The starting design is a 71-residue helical minibinder against a ricin B lectin domain-containing protein from Pisolithus.

Target sequence: MVADIQSGIYAIINVEAINVCLEILGPQSNFAVIAQPFRSHPNQAWMVHRGVDGTYAISGLHHPLLLNAFPSEHGARVVGMPVTCWWSIENEPGFENIYRLSLAHTYLDLEIANNGGFLLGGPITVGERSGGHNQLWRLQRLSFVVS

Starting design: MKSILEILEERLKFALEGMKEFEKKTGDKEVARIIDKYEKNPNDIMAQIDLMFTYTRGAYEYALEMAKKNQ

Folding the sequences together gives this model.
Amino acid sequence: MVADIQSGIYAIINVEAINVCLEILGPQSNFAVIAQPFRSHPNQAWMVHRGVDGTYAISGLHHPLLLNAFPSEHGARVVGMPVTCWWSIENEPGFENIYRLSLAHTYLDLEIANNGGFLLGGPITVGERSGGHNQLWRLQRLSFVVS
Amino acid sequence: MKSILEILEERLKFALEGMKEFEKKTGDKEVARIIDKYEKNPNDIMAQIDLMFTYTRGAYEYALEMAKKNQ
Repeated sequence: MVADIQSGIYAIINVEAINVCLEILGPQSNFAVIAQPFRSHPNQAWMVHRGVDGTYAISGLHHPLLLNAFPSEHGARVVGMPVTCWWSIENEPGFENIYRLSLAHTYLDLEIANNGGFLLGGPITVGERSGGHNQLWRLQRLSFVVS
Repeated sequence: MKSILEILEERLKFALEGMKEFEKKTGDKEVARIIDKYEKNPNDIMAQIDLMFTYTRGAYEYALEMAKKNQ
């Protein structure tokens, strides 16, 4: 079921591990995206923008690189890149607040690599949809008032 | 280290300045609409995201065009 996520700023939190989320690394690590415990770190905040066709562009707030996986194939590492990549966001059947994030027009799902075996500091990849909880995410909205 | 809020405030400032410069140079009406939406309600998260994403993606698209011309 296609999700209706409002544009906003989110933490992207895996359902399998205790509050493990996407974190973007800096330029010295080529803006690699890894799994880390959520601590409200600026590199764990993601700008999510809904496109006109209902797919999404996702960018780091601190490092404004776009969430991307290239080449578009099973096992590809997810990194921040200066090139727009579109994502489909779908509810997991039977759950209101659990999502799959897939490269648009594919079934290559955002995942913690190695079936979730590398929970801390491990790479984030896209993988063929497997039913594994390492491919399931919550989108936690981060609320701010800007003056 | 800067907080998430401090980073957001900086990103909005740079995006607004950059978008205004782009609109002045191009006359782009969609860019003008996004600026106006943000300035009328700067605390509207959707307006903030539209402003920042349009600026960021536009900057990357421009850089790509310049790189192609230099090849």

The binder sits on the target through helices 1 and 3. On helix 1, I4, I7 and L8 cover a patch that includes target P42, L61 and F144, and R11 hydrogen-bonds to the backbone of target L61. On helix 3, I45, I49, M52 and F53 lie across strands carrying target I9, M47 and H49, while Y60 reaches the loop around target P64. All structures and binding effects here are computed predictions, not measurements.

## Mutant 1: position 46

The change is M to E at position 46 in helix 3, where the methionine only grazes target Q6 and S7. Bottom line: improved predicted binding, so this becomes the running best. E46 just brushes target S7, and no new contact explains the gain. A charged side chain may suit this polar rim better than a hydrophobic one.

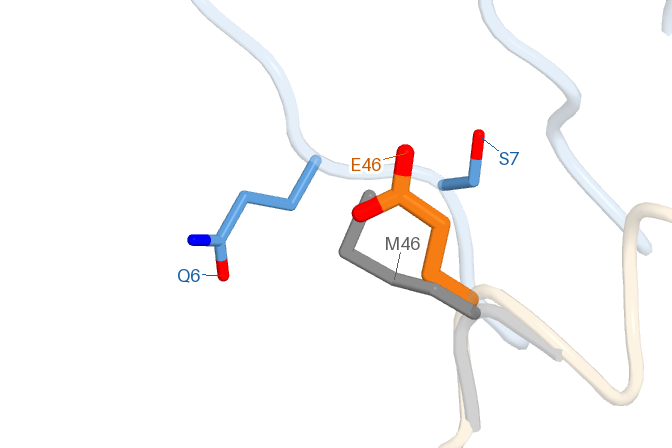
M to E at position 46 near target Q6 and S7, with the old side chain gray, the new one orange and target residues blue. Throughout, dashed lines are the polar contacts of just the one model drawn; some don't hold up in repeat predictions, and the text doesn't count them.

## Mutant 2: position 7

I to V at position 7 shortens a helix 1 side chain that rests against target P42, L61 and H62. Relative to the running best, this mutant is predicted to bind better, and the change is kept. V7 holds the same partners, while binder I4 gains target S40, L5 gains target F144, and L8 gains target L61. Losing a methyl group may let the helix settle closer.

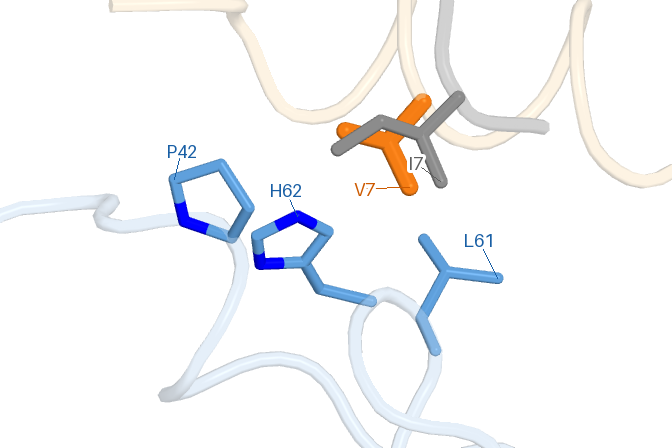
I to V at position 7, beside target P42, L61 and H62.

## Mutant 3: position 60

Y to M at position 60 replaces a helix 3 tyrosine that hydrogen-bonds to the backbone of target P64 and touches target L66 and P82. The predicted interaction is preserved, and the running best stays. M60 keeps the nonpolar contacts without the hydrogen bond, which suggests that this bond adds little.

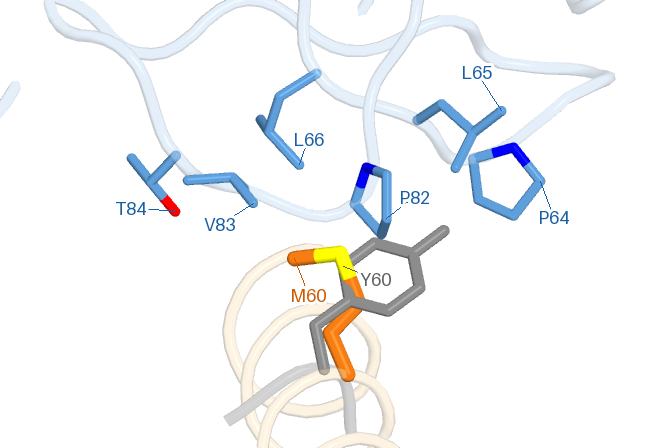
Y to M at position 60, near target P64, L66 and P82.

## Mutant 4: position 5

L to D at position 5 alters a helix 1 residue lying against target F144 and V146. Bottom line: poorer predicted binding, and the change is dropped. D5 reaches only F144, and binder N43 loses its hold on target V145 and V146. A short, charged side chain is likely a poor match for this hydrophobic stretch of the target's tail.

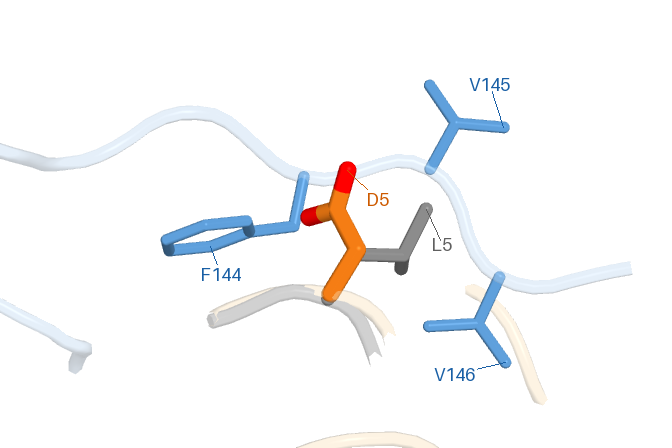
L to D at position 5, beside target F144, V145 and V146.

## Mutant 5: position 2

K to R at position 2 affects the binder's N-terminal loop, where the lysine skims target P42. This mutant is expected to bind about as well as the running best and is not kept. R2 forms a hydrogen bond to target H62, but at an exposed edge, competition with water may cancel the benefit.

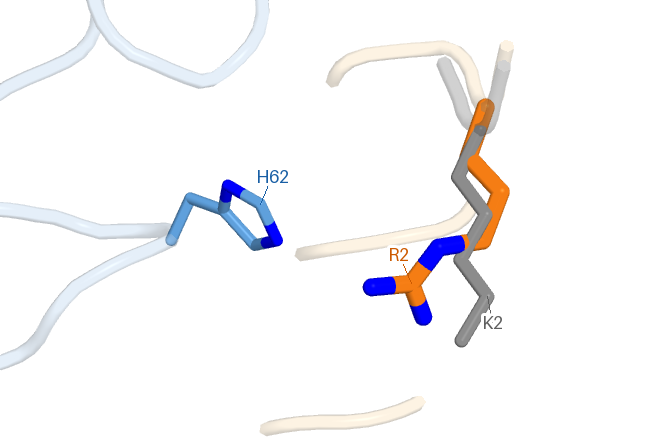
K to R at position 2, near target H62.

## Mutant 6: positions 56 and 57

Helix 3 takes T to Q at position 56 and R to Q at position 57. The threonine touches target P64, and the arginine lies against target T84 and hydrogen-bonds to it. The modelled interaction is strengthened, and both changes enter the running best.

Q56 keeps P64 and adds a hydrogen bond to target S59, while Q57 retains the bond to T84. The gain comes despite a few losses, including the hydrogen bond from binder D50 to target H49. Glutamine's extra reach over threonine plausibly helps, but neither change is tested alone.

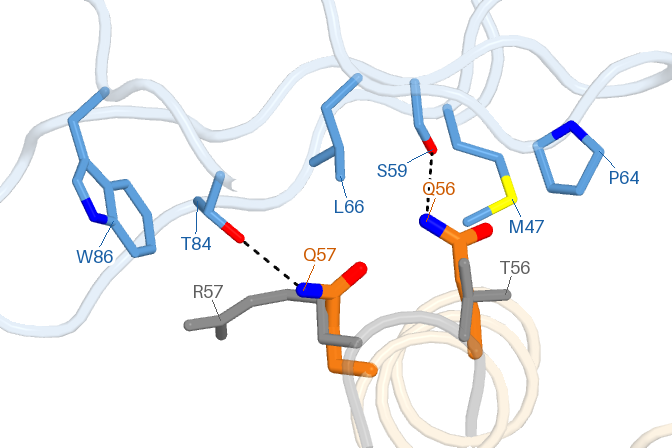
T to Q at position 56 and R to Q at position 57, near target S59, P64 and T84.

## Mutant 7: position 71

Q to D at position 71 changes the binder's C-terminal residue, which has no lasting contact with the target. Bottom line: predicted binding unaffected, so the running best stands. D71 also stays clear, probably too distant for its charge to matter.

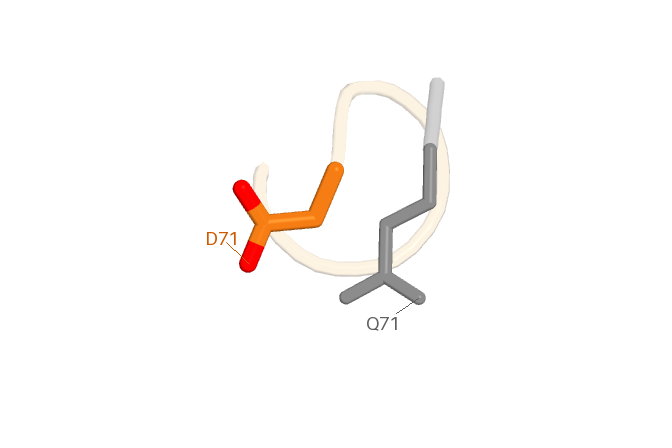
Q to D at position 71, with no target residue close enough to draw.

## Mutant 8: position 69

K to I at position 69 falls late in helix 3, where the lysine is off the interface. Relative to the running best, the mutant is predicted to bind about the same and is set aside. I69 finds no partner either, so its added hydrophobicity has no target surface to cover.

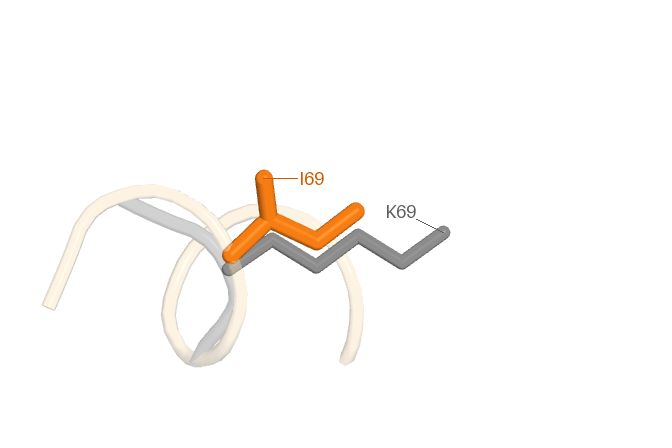
K to I at position 69, with no target residue nearby.

## Mutant 9: position 56

Q to E at position 56 replaces the glutamine that hydrogen-bonds to target S59 and touches target P64. The predicted interaction is weakened, and Q56 stays. E56 keeps P64 but loses the bond, while binder M52 leaves target L61 and F53 leaves target M47. Glutamate has nearly the same shape, so the likely cause is the missing amide donor or the cost of placing a charge among nonpolar neighbours.

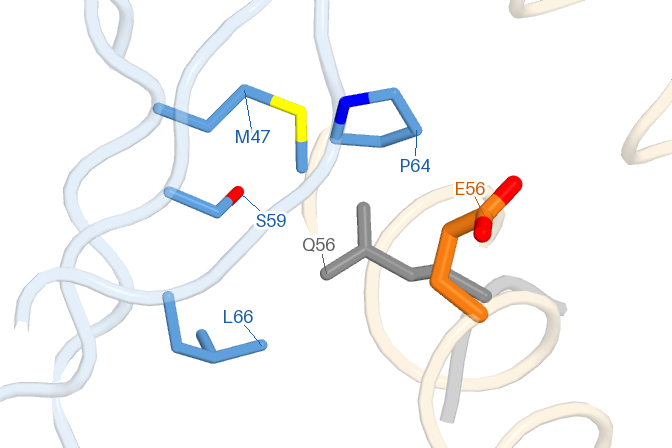
Q to E at position 56, near target M47, S59, P64 and L66.

## Mutant 10: positions 2 and 53

K to R at position 2 is paired with F to R at position 53. The lysine skims target P42, and the helix 3 phenylalanine lies on target M47, H49 and A57. Bottom line: much poorer predicted binding, and neither change is kept.

R2 again bonds to target H62. R53 touches H49 and hydrogen-bonds to target T84, but abandons M47 and A57, and binder Q56 loses its bond to target S59. Since R2 alone was neutral on an earlier running best, the likely cause is trading the aromatic ring for a flexible, charged chain.

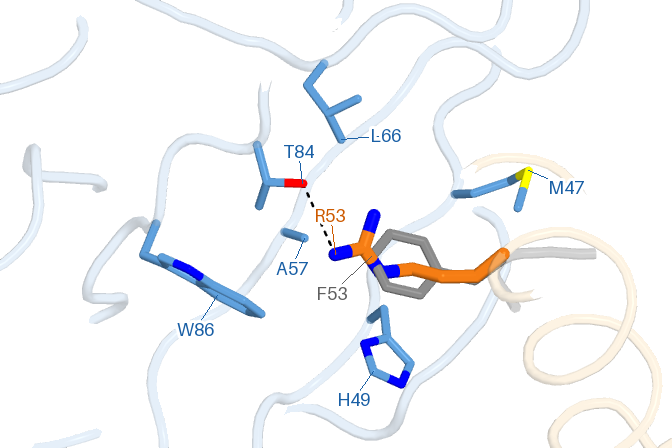
F to R at position 53, near target M47, H49, A57 and T84.

## Mutant 11: positions 5 and 11

Helix 1 takes L to Y at position 5 and R to N at position 11. Here the leucine touches target F144, and the arginine bonds to the backbone of target L61. This mutant is predicted to bind worse than the running best and is dropped.

Y5 reaches both F144 and target V146, and N11 keeps the backbone bond. However, binder E9 loses its contacts with target V146 and S147, and M52 leaves target L61. The larger ring may displace the target's tail, though the two changes cannot be separated.

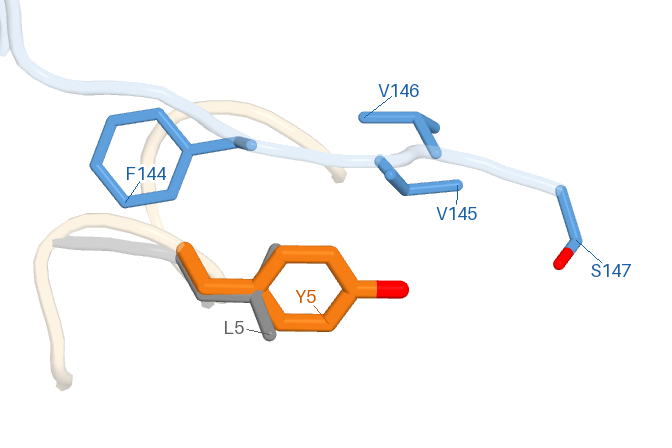
L to Y at position 5, beside target F144 through S147.

## Mutant 12: position 41

N to D at position 41 lies in the loop before helix 3, where the asparagine does not engage the target. The modelled interaction is preserved, and the change is not adopted. D41 makes no persistent contact either, which likely explains the tolerance.

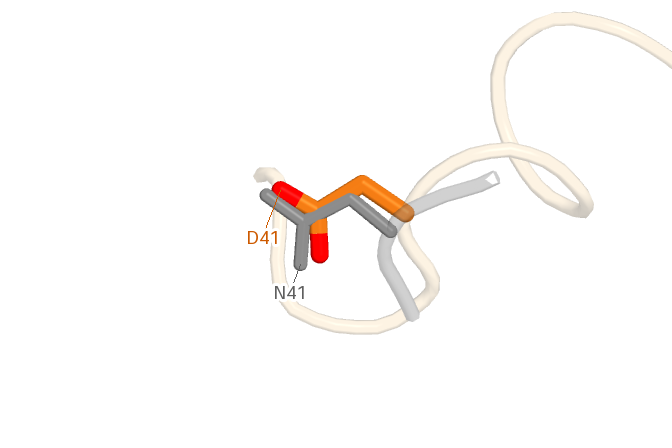
N to D at position 41, with no target residue in drawing range.

## Mutant 13: positions 43 and 53

The changes are N to Y at position 43 and F to S at position 53. The loop asparagine touches target V145 and hydrogen-bonds to the backbone of target V146, while the phenylalanine covers target M47, H49 and A57. Bottom line: far poorer predicted binding, so both are discarded.

Y43 makes no lasting contact, and S53 retains only H49. Binder D50 regains its bond to H49, but E9 and Q56 lose theirs to target S147 and S59. Both the tail contact and the strand contact suffer, and either could account for the drop.

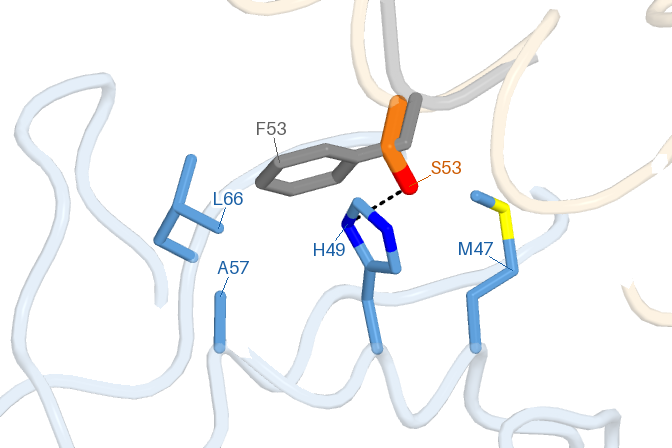
F to S at position 53, near target M47, H49, A57 and L66.

## Mutant 14: position 53

F to G at position 53 removes the side chain that covers target M47, H49 and A57. Relative to the running best, this mutant is expected to bind far worse and is rejected. G53 loses all steady contact. Binder Y55 picks up target M47, H49 and L66, hinting that the helix shifts, and Q56 loses its bond to target S59.

This change isolates position 53. Together with the arginine and serine mutants, it suggests that the patch needs a large hydrophobic side chain. Glycine may also destabilize the helix.

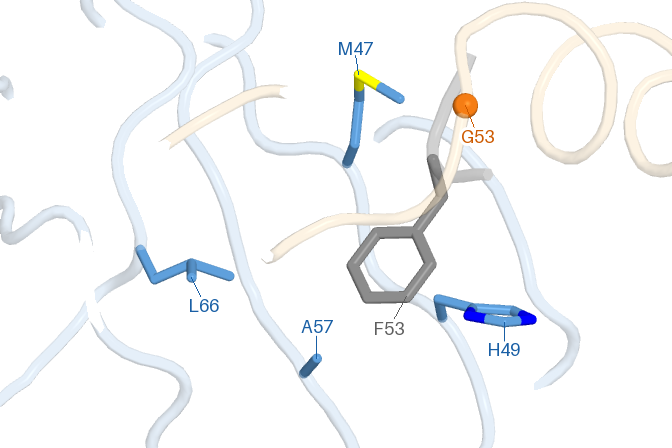
F to G at position 53, near target M47, H49, A57 and L66.

## Mutant 15: position 45

I to A at position 45 trims a residue early in helix 3 that rests on target G8 and I9. The predicted interaction is preserved, and the running best keeps its isoleucine. A45 only brushes target S7, G8 and R141, and binder F53 loses target M47. Bulk at this position appears dispensable, perhaps because it lies at the edge of the patch.

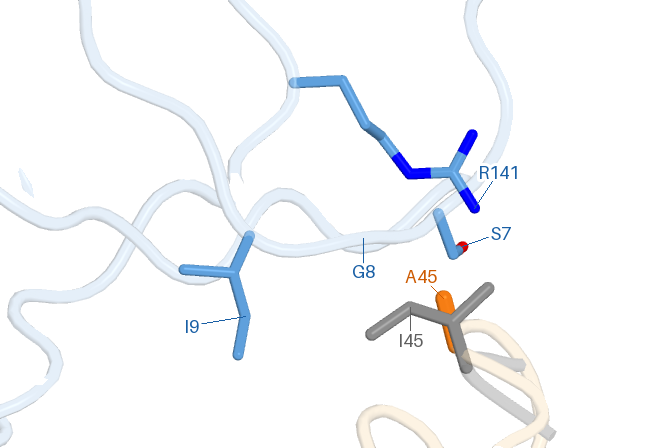
I to A at position 45, near target S7, G8, I9 and R141.

## Mutant 16: position 63

A to G at position 63 affects a helix 3 residue with no regular target partner. Bottom line: predicted binding unaffected, and the alanine stays. G63 is likewise out of contact, and any loss of helix stability does not show in the outcome.

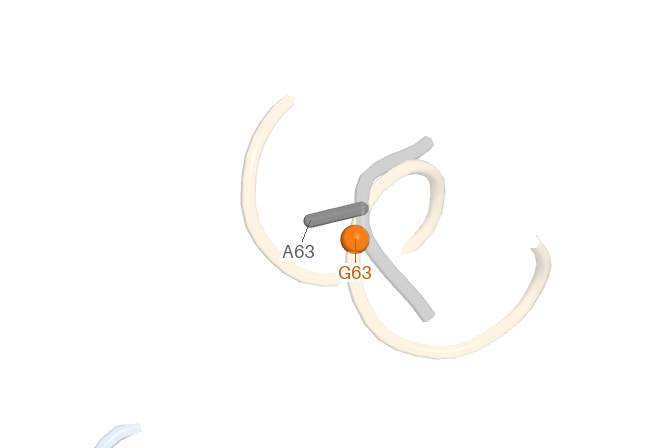
A to G at position 63, with no target residue close by.

## Mutant 17: positions 5 and 49

L to F at position 5 comes with I to G at position 49. The leucine touches target F144, and the helix 3 isoleucine spans target S7, G8, M47 and H49. This mutant is predicted to bind much worse than the running best, and neither change is kept.

F5 spreads across target F144, V145 and V146, but G49 only grazes M47 and H49. Binder L8 loses target I9, and E9 loses target V146 and S147, as it does in the mutant carrying Y5. A gap at position 49 is a plausible cause, although the ring at position 5 may contribute.

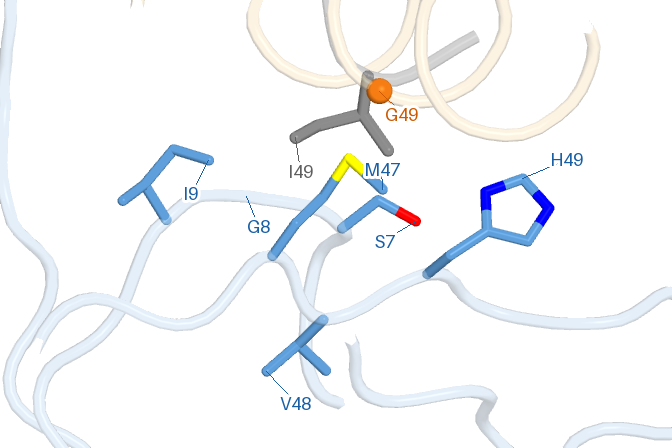
I to G at position 49, near target S7, G8, M47 and H49.

## Mutant 18: positions 1 and 9

The changes are M to F at position 1 and E to P at position 9. The methionine touches target H41, and the helix 1 glutamate lies against target V146 and hydrogen-bonds to the backbone of target S147. The modelled interaction is greatly weakened, and both are dropped.

F1 keeps H41. P9 keeps V146 but loses the hydrogen bond, while binder N43 leaves target V145 and M52 leaves target L61. Proline lacks the backbone NH a helix relies on, making it the likelier cause, though it is not tested alone.

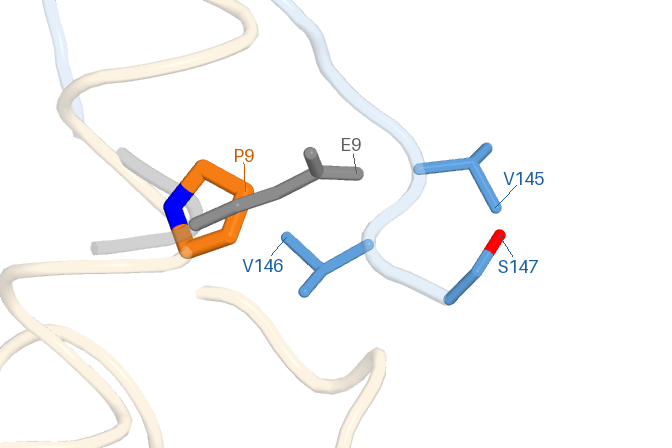
E to P at position 9, beside target V145, V146 and S147.

## The overall best design

The best design is mutant 6, which carries M to E at position 46, I to V at position 7, T to Q at position 56 and R to Q at position 57. It is predicted to bind far better than the starting design, and its interface is modelled with confidence.

Final design: MKSILEVLEERLKFALEGMKEFEKKTGDKEVARIIDKYEKNPNDIEAQIDLMFTYQQGAYEYALEMAKKNQ

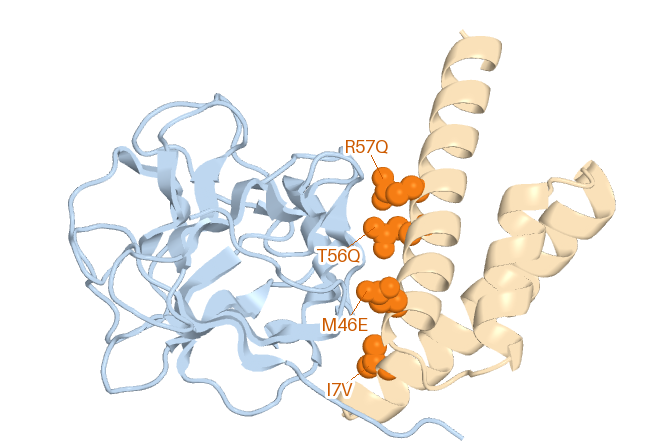
The final complex, with the target pale blue, the binder pale orange and side chains that differ from the start as orange spheres.

## What this target wants

The predictions favor hydrophobic cover of the target strands around M47, H49 and A57. A large nonpolar side chain at binder position 53 has the clearest support, with I49 probably contributing beside it. Position 56 favors neutral glutamine, able to bond to target S59, over glutamate. Glutamine also suits position 57, and glutamate suits the rim at position 46.

On helix 1, the predictions favor a compact valine at position 7, with I4, L5 and L8 against the target surface around P42, L61 and F144. Binder E9 and N43 bond to the backbone of the target's tail, and several mutants with weaker predicted binding lose these bonds.

The predictions argue against small or charged residues at position 53 and aspartate at position 5. Less certainly, because they come from paired changes, they also argue against glycine at 49, proline at 9 and aromatic rings at 5. The substitutions tried alone at binder positions 2, 41, 45, 60, 63, 69 and 71 make little predicted difference.